Antibody variants against the UPF0102 protein SynPROS91_01528

The target was the UPF0102 protein SynPROS91_01528 from Synechococcales.

Target sequence: MVESTSSCRVLLPHSQVRGAQAERYVKEILLRHGWRLLEHNWSCRYGEIDLLLTKQSFPNRRLLVVEVKARRRSGLDGWGLAAFHPAKRRRLARTVRCWQAANPWSEDSYFEVVLALVALPVQRHCVRWFRIDELDRVSR

Starting antibody Fv, with its heavy chain (HC) and light chain (LC) each numbered sequentially: VH: EVQLVESGGGLVQPGGSLRLSCAASGFTFSDYDMNWVRQAPGKGLEWVSWINSDSSRIYYADSVKGRFTISRDNAKNSLSLQMNSLRDEDTAVYYCARDIDIDAIYYMDVWGQGTTVTVSS VL: DIQMTQSPSSVSASVGDRVTITCRASQGIYEDLAWYQQKPGKAPKFLIYAISNLASGVPSRFSGSGSGTDFTLTISSLQPEDFATYYCLQDLGDKLTFGGGTKVEIK

In silico complex, binder last:
Amino acid sequence: MVESTSSCRVLLPHSQVRGAQAERYVKEILLRHGWRLLEHNWSCRYGEIDLLLTKQSFPNRRLLVVEVKARRRSGLDGWGLAAFHPAKRRRLARTVRCWQAANPWSEDSYFEVVLALVALPVQRHCVRWFRIDELDRVSR
Amino acid sequence: EVQLVESGGGLVQPGGSLRLSCAASGFTFSDYDMNWVRQAPGKGLEWVSWINSDSSRIYYADSVKGRFTISRDNAKNSLSLQMNSLRDEDTAVYYCARDIDIDAIYYMDVWGQGTTVTVSS
Amino acid sequence: DIQMTQSPSSVSASVGDRVTITCRASQGIYEDLAWYQQKPGKAPKFLIYAISNLASGVPSRFSGSGSGTDFTLTISSLQPEDFATYYCLQDLGDKLTFGGGTKVEIK
Repeated sequence: MVESTSSCRVLLPHSQVRGAQAERYVKEILLRHGWRLLEHNWSCRYGEIDLLLTKQSFPNRRLLVVEVKARRRSGLDGWGLAAFHPAKRRRLARTVRCWQAANPWSEDSYFEVVLALVALPVQRHCVRWFRIDELDRVSR
Repeated sequence: EVQLVESGGGLVQPGGSLRLSCAASGFTFSDYDMNWVRQAPGKGLEWVSWINSDSSRIYYADSVKGRFTISRDNAKNSLSLQMNSLRDEDTAVYYCARDIDIDAIYYMDVWGQGTTVTVSS
Repeated sequence: DIQMTQSPSSVSASVGDRVTITCRASQGIYEDLAWYQQKPGKAPKFLIYAISNLASGVPSRFSGSGSGTDFTLTISSLQPEDFATYYCLQDLGDKLTFGGGTKVEIK
């Protein structure tokens, strides 16, 4: 409970603490691999983008949209895909379109969307990556 | 019957304030996102503001940002628009409108009949 | 911001005529284009969504087409109840933008 600025701590809900740790870990991995952060928790009326990053590439700039999902245990199966429903994929695709509309300079960029599954507690090699090859709000 | 009824319009001097209300009935108000849209006399439609169902996300048109505040009270099935620092160009009929989500795109399917705001210099 | 340019601003037509209204976006908006109908003194009515899909209860004489930046509303055989102002709306991003409207009036 807040009493003074020097003595107060705001206790976040447990799921928010886990999510923030997972996002930070994924971000640090990508930064080490030459990506530069453009957006963190960007939002519009349709939803949020956890991370959006860019990397110089020929012939087109690369843009990477990352959805981060924290899990209590690491899975080798399609568990992460099952948690990423078609409806959630459509909302993410719509949200990405909103970002593109606000950033017209990105029209000629190569976009890639990935799901990063983070096993908690965060340890080396605890992230599994799933490419979301196509986002289509009508057919999917 | 799904219904939206606006109220609170009137005549106000430039720099003044006015609060609009929208009463919702015939549906579960707390399940729907809501808009304000205005129409100046003899002019077209202009979107003003949007609020999602739990008030966690709110967006405004640039022309009103900083002066207008959208809010809702789900217990009373009401939407509000607080309008401050009113200008002549804010003169319009103000509509509230309900969003529906069809395949992850919002559309305004139900509109109120509007309430008139006149800002006279 | 995405601007929507509607043309013509008005059209005079007779019952039975084919009426075509166009809307141009300042940038690509994918399929995020809707049409609304408004009669004098009334609120707008939801007409077409996602370019070409009719809202519930809308007669089949209405149709929508287009892609990218160029969109069209067509009324194949104008009826007395169709005399109204028509607006396109884009809903891409955080801000919604209506076209300037097209008034369809009796000749």

All structures and binding effects here were computed by a model, and none was measured.

Trial 1, LC Q27M + LC G93F, was predicted to weaken binding relative to the starting design. LC Q27, in CDR-L1, had only grazed target A101 and P104, while LC G93, in CDR-L3, had hydrogen bonded through its backbone to target R45. The edited antibody could not be placed reliably on the target. Phenylalanine may have disturbed a loop shape that glycine allowed, but the effects of the two edits could not be separated.

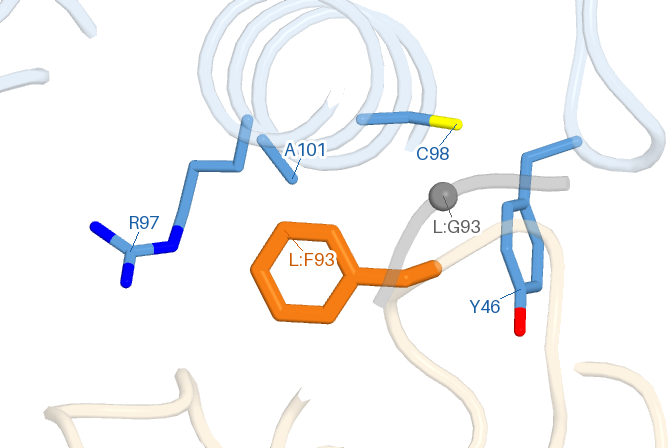
LC G93F is shown near target Y46, R97, C98 and A101, with the old side chain gray, the new one orange and target residues blue. Each close-up shows one of several predicted models, with close polar atoms joined by dashes; only those that persist from model to model count as bonds in the text.

In trial 2, HC A104K ranked far worse than the starting design, which remained the running best. This CDR-H3 alanine had rested against target R90 and R91, both in a helix. No dependable structure emerged for the lysine variant, but a positive charge beside two arginines would be expected to repel them.

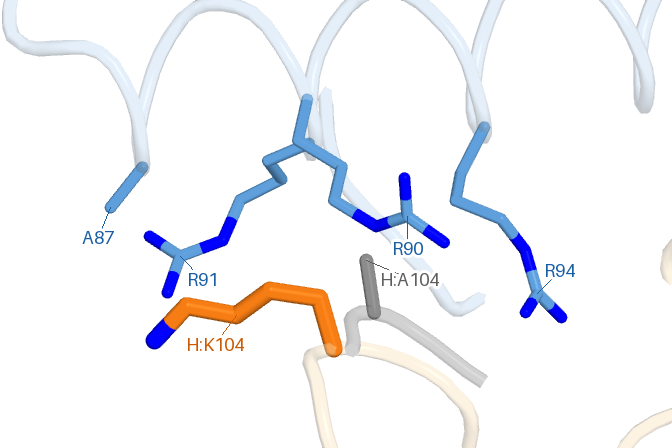
HC A104K is shown with target A87, R90, R91 and R94.

Trial 3, HC D103T, was predicted to diminish binding sharply. The aspartate, also in CDR-H3, had made no persistent contact with the target, and the variant's placement was uncertain, so the contacts did not explain the loss.

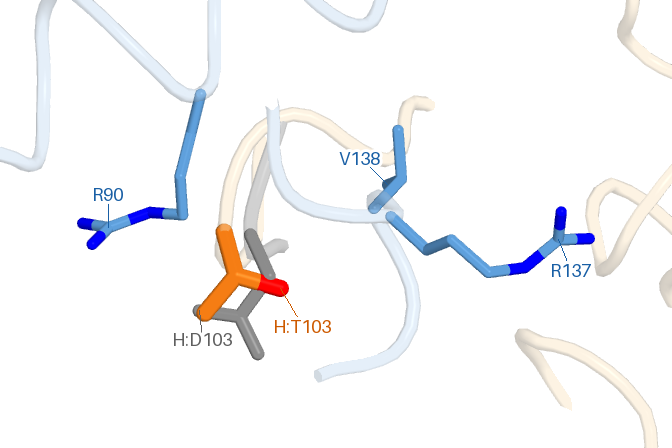
HC D103T is shown with target R90, R137 and V138.

Trial 4 combined HC I102Q + LC L92H and was predicted to be strongly deleterious. HC I102 in CDR-H3 had no consistent target partner, whereas LC L92 in CDR-L3 had lain against target R97 and A101. Leucine suits an alanine methyl group and the hydrocarbon stem of an arginine, and the more polar histidine may have fitted them poorly. With no trustworthy structure of the variant, an effect of HC I102Q on its own loop remained possible too.

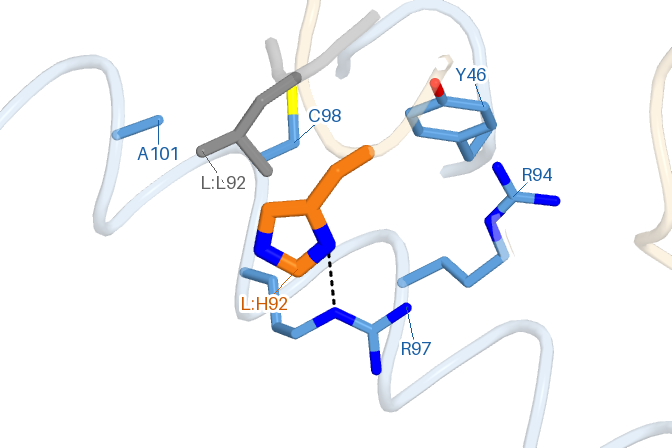
LC L92H is shown with target Y46, R94, R97, C98 and A101.

LC D91Y, in trial 5, was predicted to be neutral. The CDR-L3 aspartate had formed a salt bridge with target R45, a hydrogen bond to target Y46 and a backbone hydrogen bond to target R94. Tyrosine bonded only to Y46, through its own backbone. Elsewhere, HC D99 gained a salt bridge with target R45 and HC D103 with target R90, while HC Y106 lost its backbone hydrogen bond to target Y46. These gains and losses may have cancelled, and the edit was not kept.

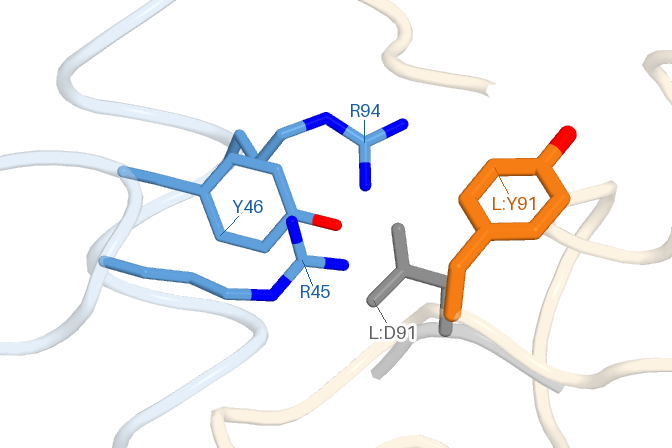
LC D91Y is shown with target R45, Y46 and R94.

Trial 6, HC R57D, was predicted to destabilize the complex greatly. From CDR-H2, the arginine had hydrogen bonded to the backbone of target C44 and R45. The model found no convincing arrangement for the variant. Aspartate is much shorter and cannot donate hydrogen bonds to backbone carbonyls, which plausibly mattered more than any general attraction to the target's arginines.

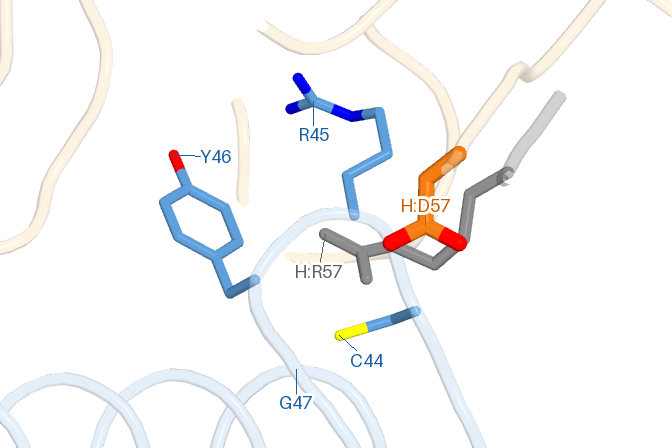
HC R57D is shown with target C44, R45, Y46 and G47.

With HC D103Y + HC A104Y, trial 7 ranked far worse than the running best. Of these CDR-H3 neighbors, only the alanine had been in steady contact, with target R90 and R91. Adjacent aromatic rings may have crowded the helix or reshaped the loop, but their positions were unresolved, and neither edit could be blamed alone.

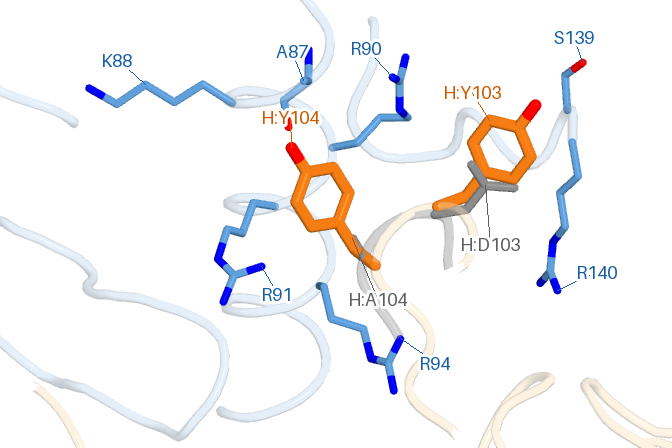
HC D103Y + HC A104Y is shown with target residues including A87, K88, R90, R91 and R94.

In trial 8, HC W50S was predicted to weaken binding severely. The CDR-H2 tryptophan had pressed against R45 in a target loop. A broad aromatic ring is a good partner for arginine, offering both surface and an attraction to its positive charge. The variant gave no reliable complex, presumably because serine supplied neither.

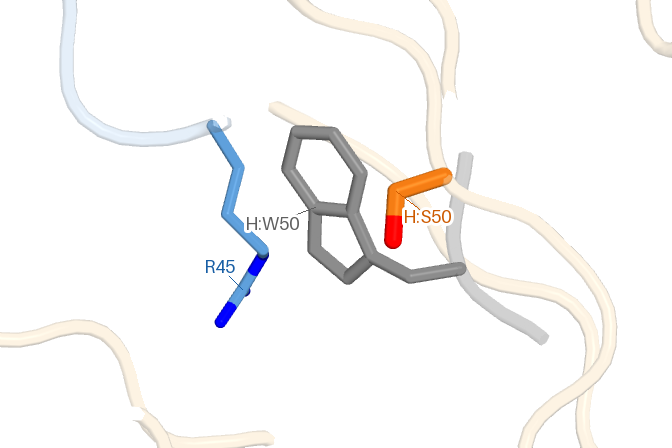
HC W50S is shown with target R45.

Trial 9, HC W50Y, was predicted to be deleterious, though less so than serine at the same position. Tyrosine kept an aromatic ring where tryptophan had met target R45, but its contacts could not be established. The order of tryptophan, then tyrosine, then serine suggested that a larger aromatic surface served this arginine better.

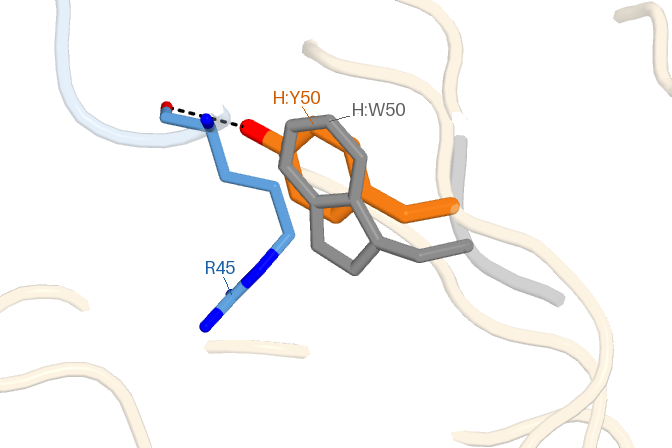
HC W50Y is shown with target R45.

HC I105F, in trial 10, ranked far worse than the running best. The CDR-H3 isoleucine had only brushed target Y46 and R94, so lost contacts alone hardly explained the result. The variant's binding geometry was uncertain, but a rigid ring may not have fitted the space occupied by the shorter, branched side chain.

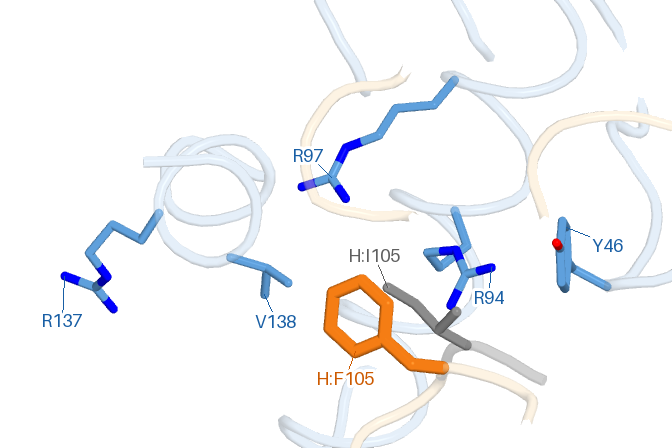
HC I105F is shown with target Y46, R94, R97, R137 and V138.

Trial 11, HC Y59D, was predicted to diminish binding greatly. This CDR-H2 tyrosine had hydrogen bonded to both the backbone and side chain of target S43 while lying against target C44 and R45. No well-defined complex resulted with aspartate, which probably lacked both the reach for those bonds and the surface for that packing.

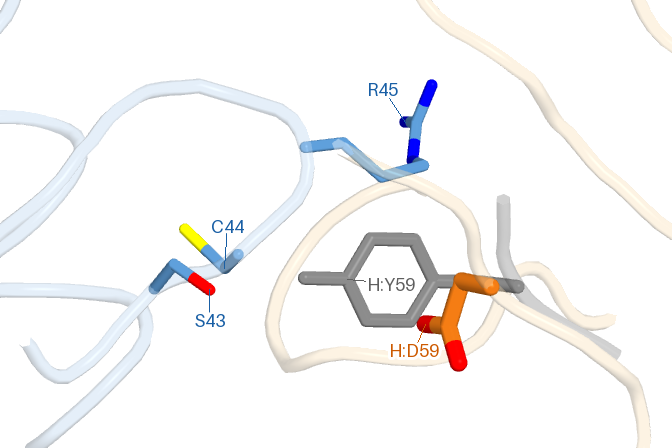
HC Y59D is shown with target S43, C44 and R45.

Trial 12, LC D91V, was predicted to strengthen binding and replaced the starting design as the running best. The aspartate's salt bridge with target R45 and hydrogen bonds to target Y46 and R94 gave way to hydrogen bonds from the valine backbone to R45 and Y46. LC E31 also gained a salt bridge with target R94. Together with the neutral tyrosine of trial 5, this suggested that the charge at LC 91 was dispensable. Burying a carboxylate means stripping away its water, and compact valine may have avoided that cost while fitting better than tyrosine.

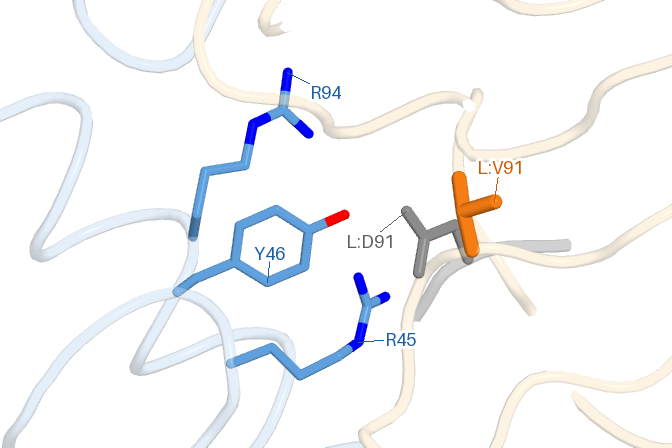
LC D91V is shown with target R45, Y46 and R94.

Trial 13 added HC D33N + LC D94N and was predicted to be beneficial, so both edits were carried forward. HC 33, in CDR-H1, had no lasting target contact before or after. At LC 94, in CDR-L3, aspartate and asparagine alike lay against target C44 and hydrogen bonded to the backbone of target R45. The contacts therefore did not explain the gain. Each edit removed a charge while nearly preserving shape, perhaps easing desolvation or repulsion among the antibody's acidic groups, but neither was tested alone.

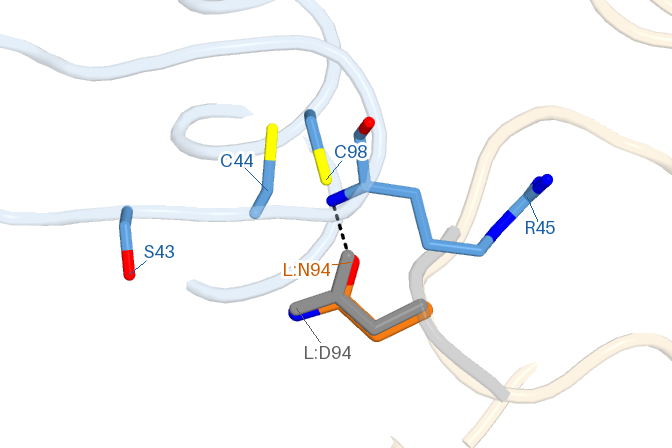
LC D94N is shown with target S43, C44, R45 and C98.

In trial 14, HC A104L ranked about level with the new running best and was not retained. Alanine in this design had touched target R90. Leucine reached both R90 and R91 and made a backbone hydrogen bond to target R94, while HC Y106 gained contact with target R45. The added contacts brought no predicted advantage. Tolerance of leucine did suggest that lysine's charge, more than its size, had been the trouble in trial 2, although the surrounding sequence had since changed.

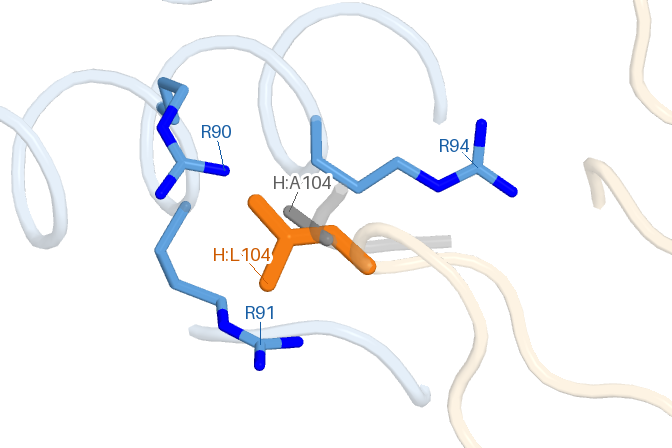
HC A104L is shown with target R90, R91 and R94.

Trial 15, HC A104G, was predicted to leave binding essentially unchanged, and alanine stayed. Without the methyl group that had met target R90, the residue only skimmed target Y46, R90, R91 and R94. Since glycine, alanine and leucine fared alike, side-chain packing here appeared to contribute little.

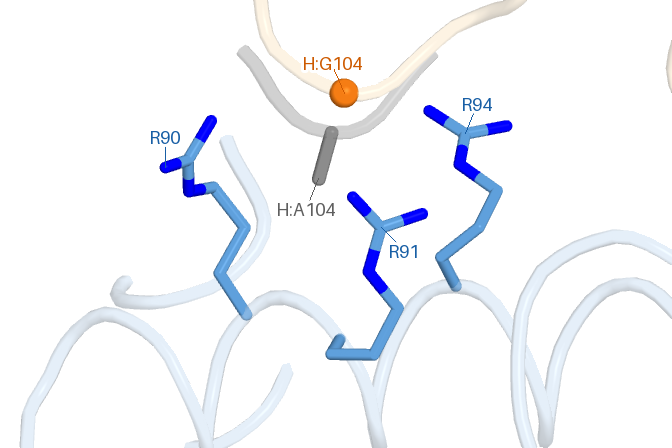
HC A104G is shown with target R90, R91 and R94.

HC D103F, in trial 16, was predicted to be neutral and was not kept. The aspartate had made only glancing contact with target R94, and phenylalanine found no regular partner. That fitted a tolerant position, yet threonine here had ranked far worse in the starting design. The contacts did not reveal whether the difference lay in the side chains or in the intervening edits.

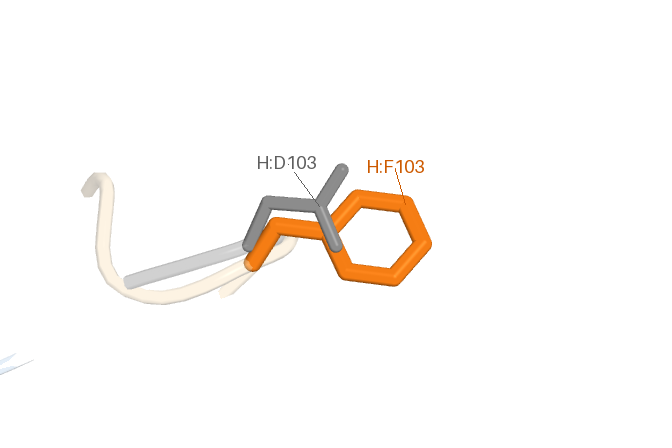
HC D103F is shown with no target residue close enough to be drawn.

Trial 17, LC D32F, was predicted to boost binding and became the running best. The CDR-L1 aspartate had formed a salt bridge with target R94, whereas phenylalanine nestled against target Y46, R94 and R97. HC A104 gained a backbone hydrogen bond to target R91, and HC I105 settled against target Y46. In exchange, HC R57 lost its hydrogen bond to the backbone of target R45, and LC E31 lost its salt bridge with target R97. An aromatic ring among a tyrosine and two arginines, with closer packing nearby, apparently outweighed the lost polar contacts.

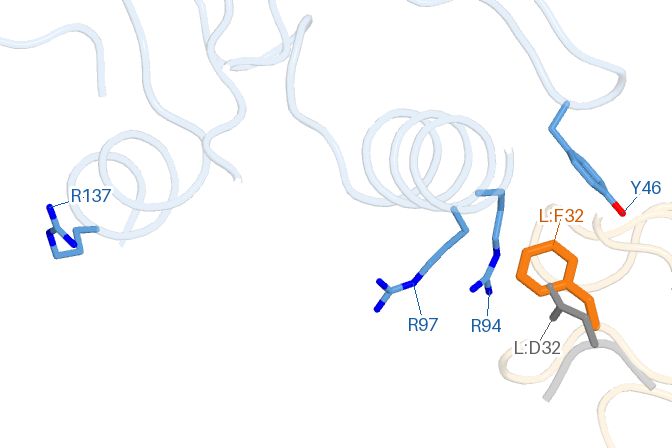
LC D32F is shown with target Y46, R94, R97 and R137.

The best design overall carried HC D33N + LC D32F + LC D91V + LC D94N. It ranked far better than the starting design, and its interface was predicted with confidence.

Final sequence: VH: EVQLVESGGGLVQPGGSLRLSCAASGFTFSDYNMNWVRQAPGKGLEWVSWINSDSSRIYYADSVKGRFTISRDNAKNSLSLQMNSLRDEDTAVYYCARDIDIDAIYYMDVWGQGTTVTVSS VL: DIQMTQSPSSVSASVGDRVTITCRASQGIYEFLAWYQQKPGKAPKFLIYAISNLASGVPSRFSGSGSGTDFTLTISSLQPEDFATYYCLQVLGNKLTFGGGTKVEIK

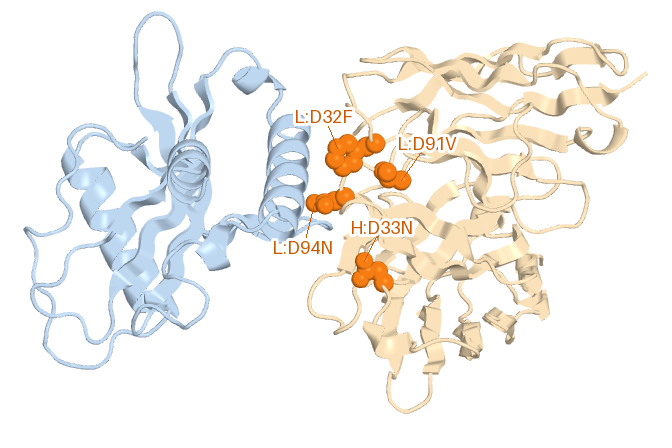
The final complex is shown with the target pale blue, the antibody pale orange and the side chains that differ from the start as orange spheres.

Overall, the predictions favored a binder that gripped both the target loop around R45 and Y46 and the helical face bearing R90, R91, R94 and R97. At the loop, they favored a large aromatic ring at HC W50, a long hydrogen bond donor at HC R57 and tyrosine at HC 59. In CDR-L3 they favored compact, nonpolar V91. The case for LC L92, G93 and N94, and for HC N33, rested on paired edits. Between loop and helix, the preferred side chains were aromatic LC F32 and branched HC I105. HC Y106 also spanned these regions, and LC Y30 met target R97 and Q100, though neither was varied.

Although the site was rich in arginine, the predictions did not simply reward negative charge. HC D101, HC D103 and LC E31 formed salt bridges with the helix in the final model, yet every retained edit replaced an aspartate with an uncharged residue. The predictions disfavored aspartate at HC 57 or 59, a smaller side chain at HC 50, threonine at HC 103, lysine at HC 104 and phenylalanine at HC 105. They favored meeting the target's arginines with aromatic and aliphatic surfaces and backbone hydrogen bonds, supported by well-placed acidic side chains.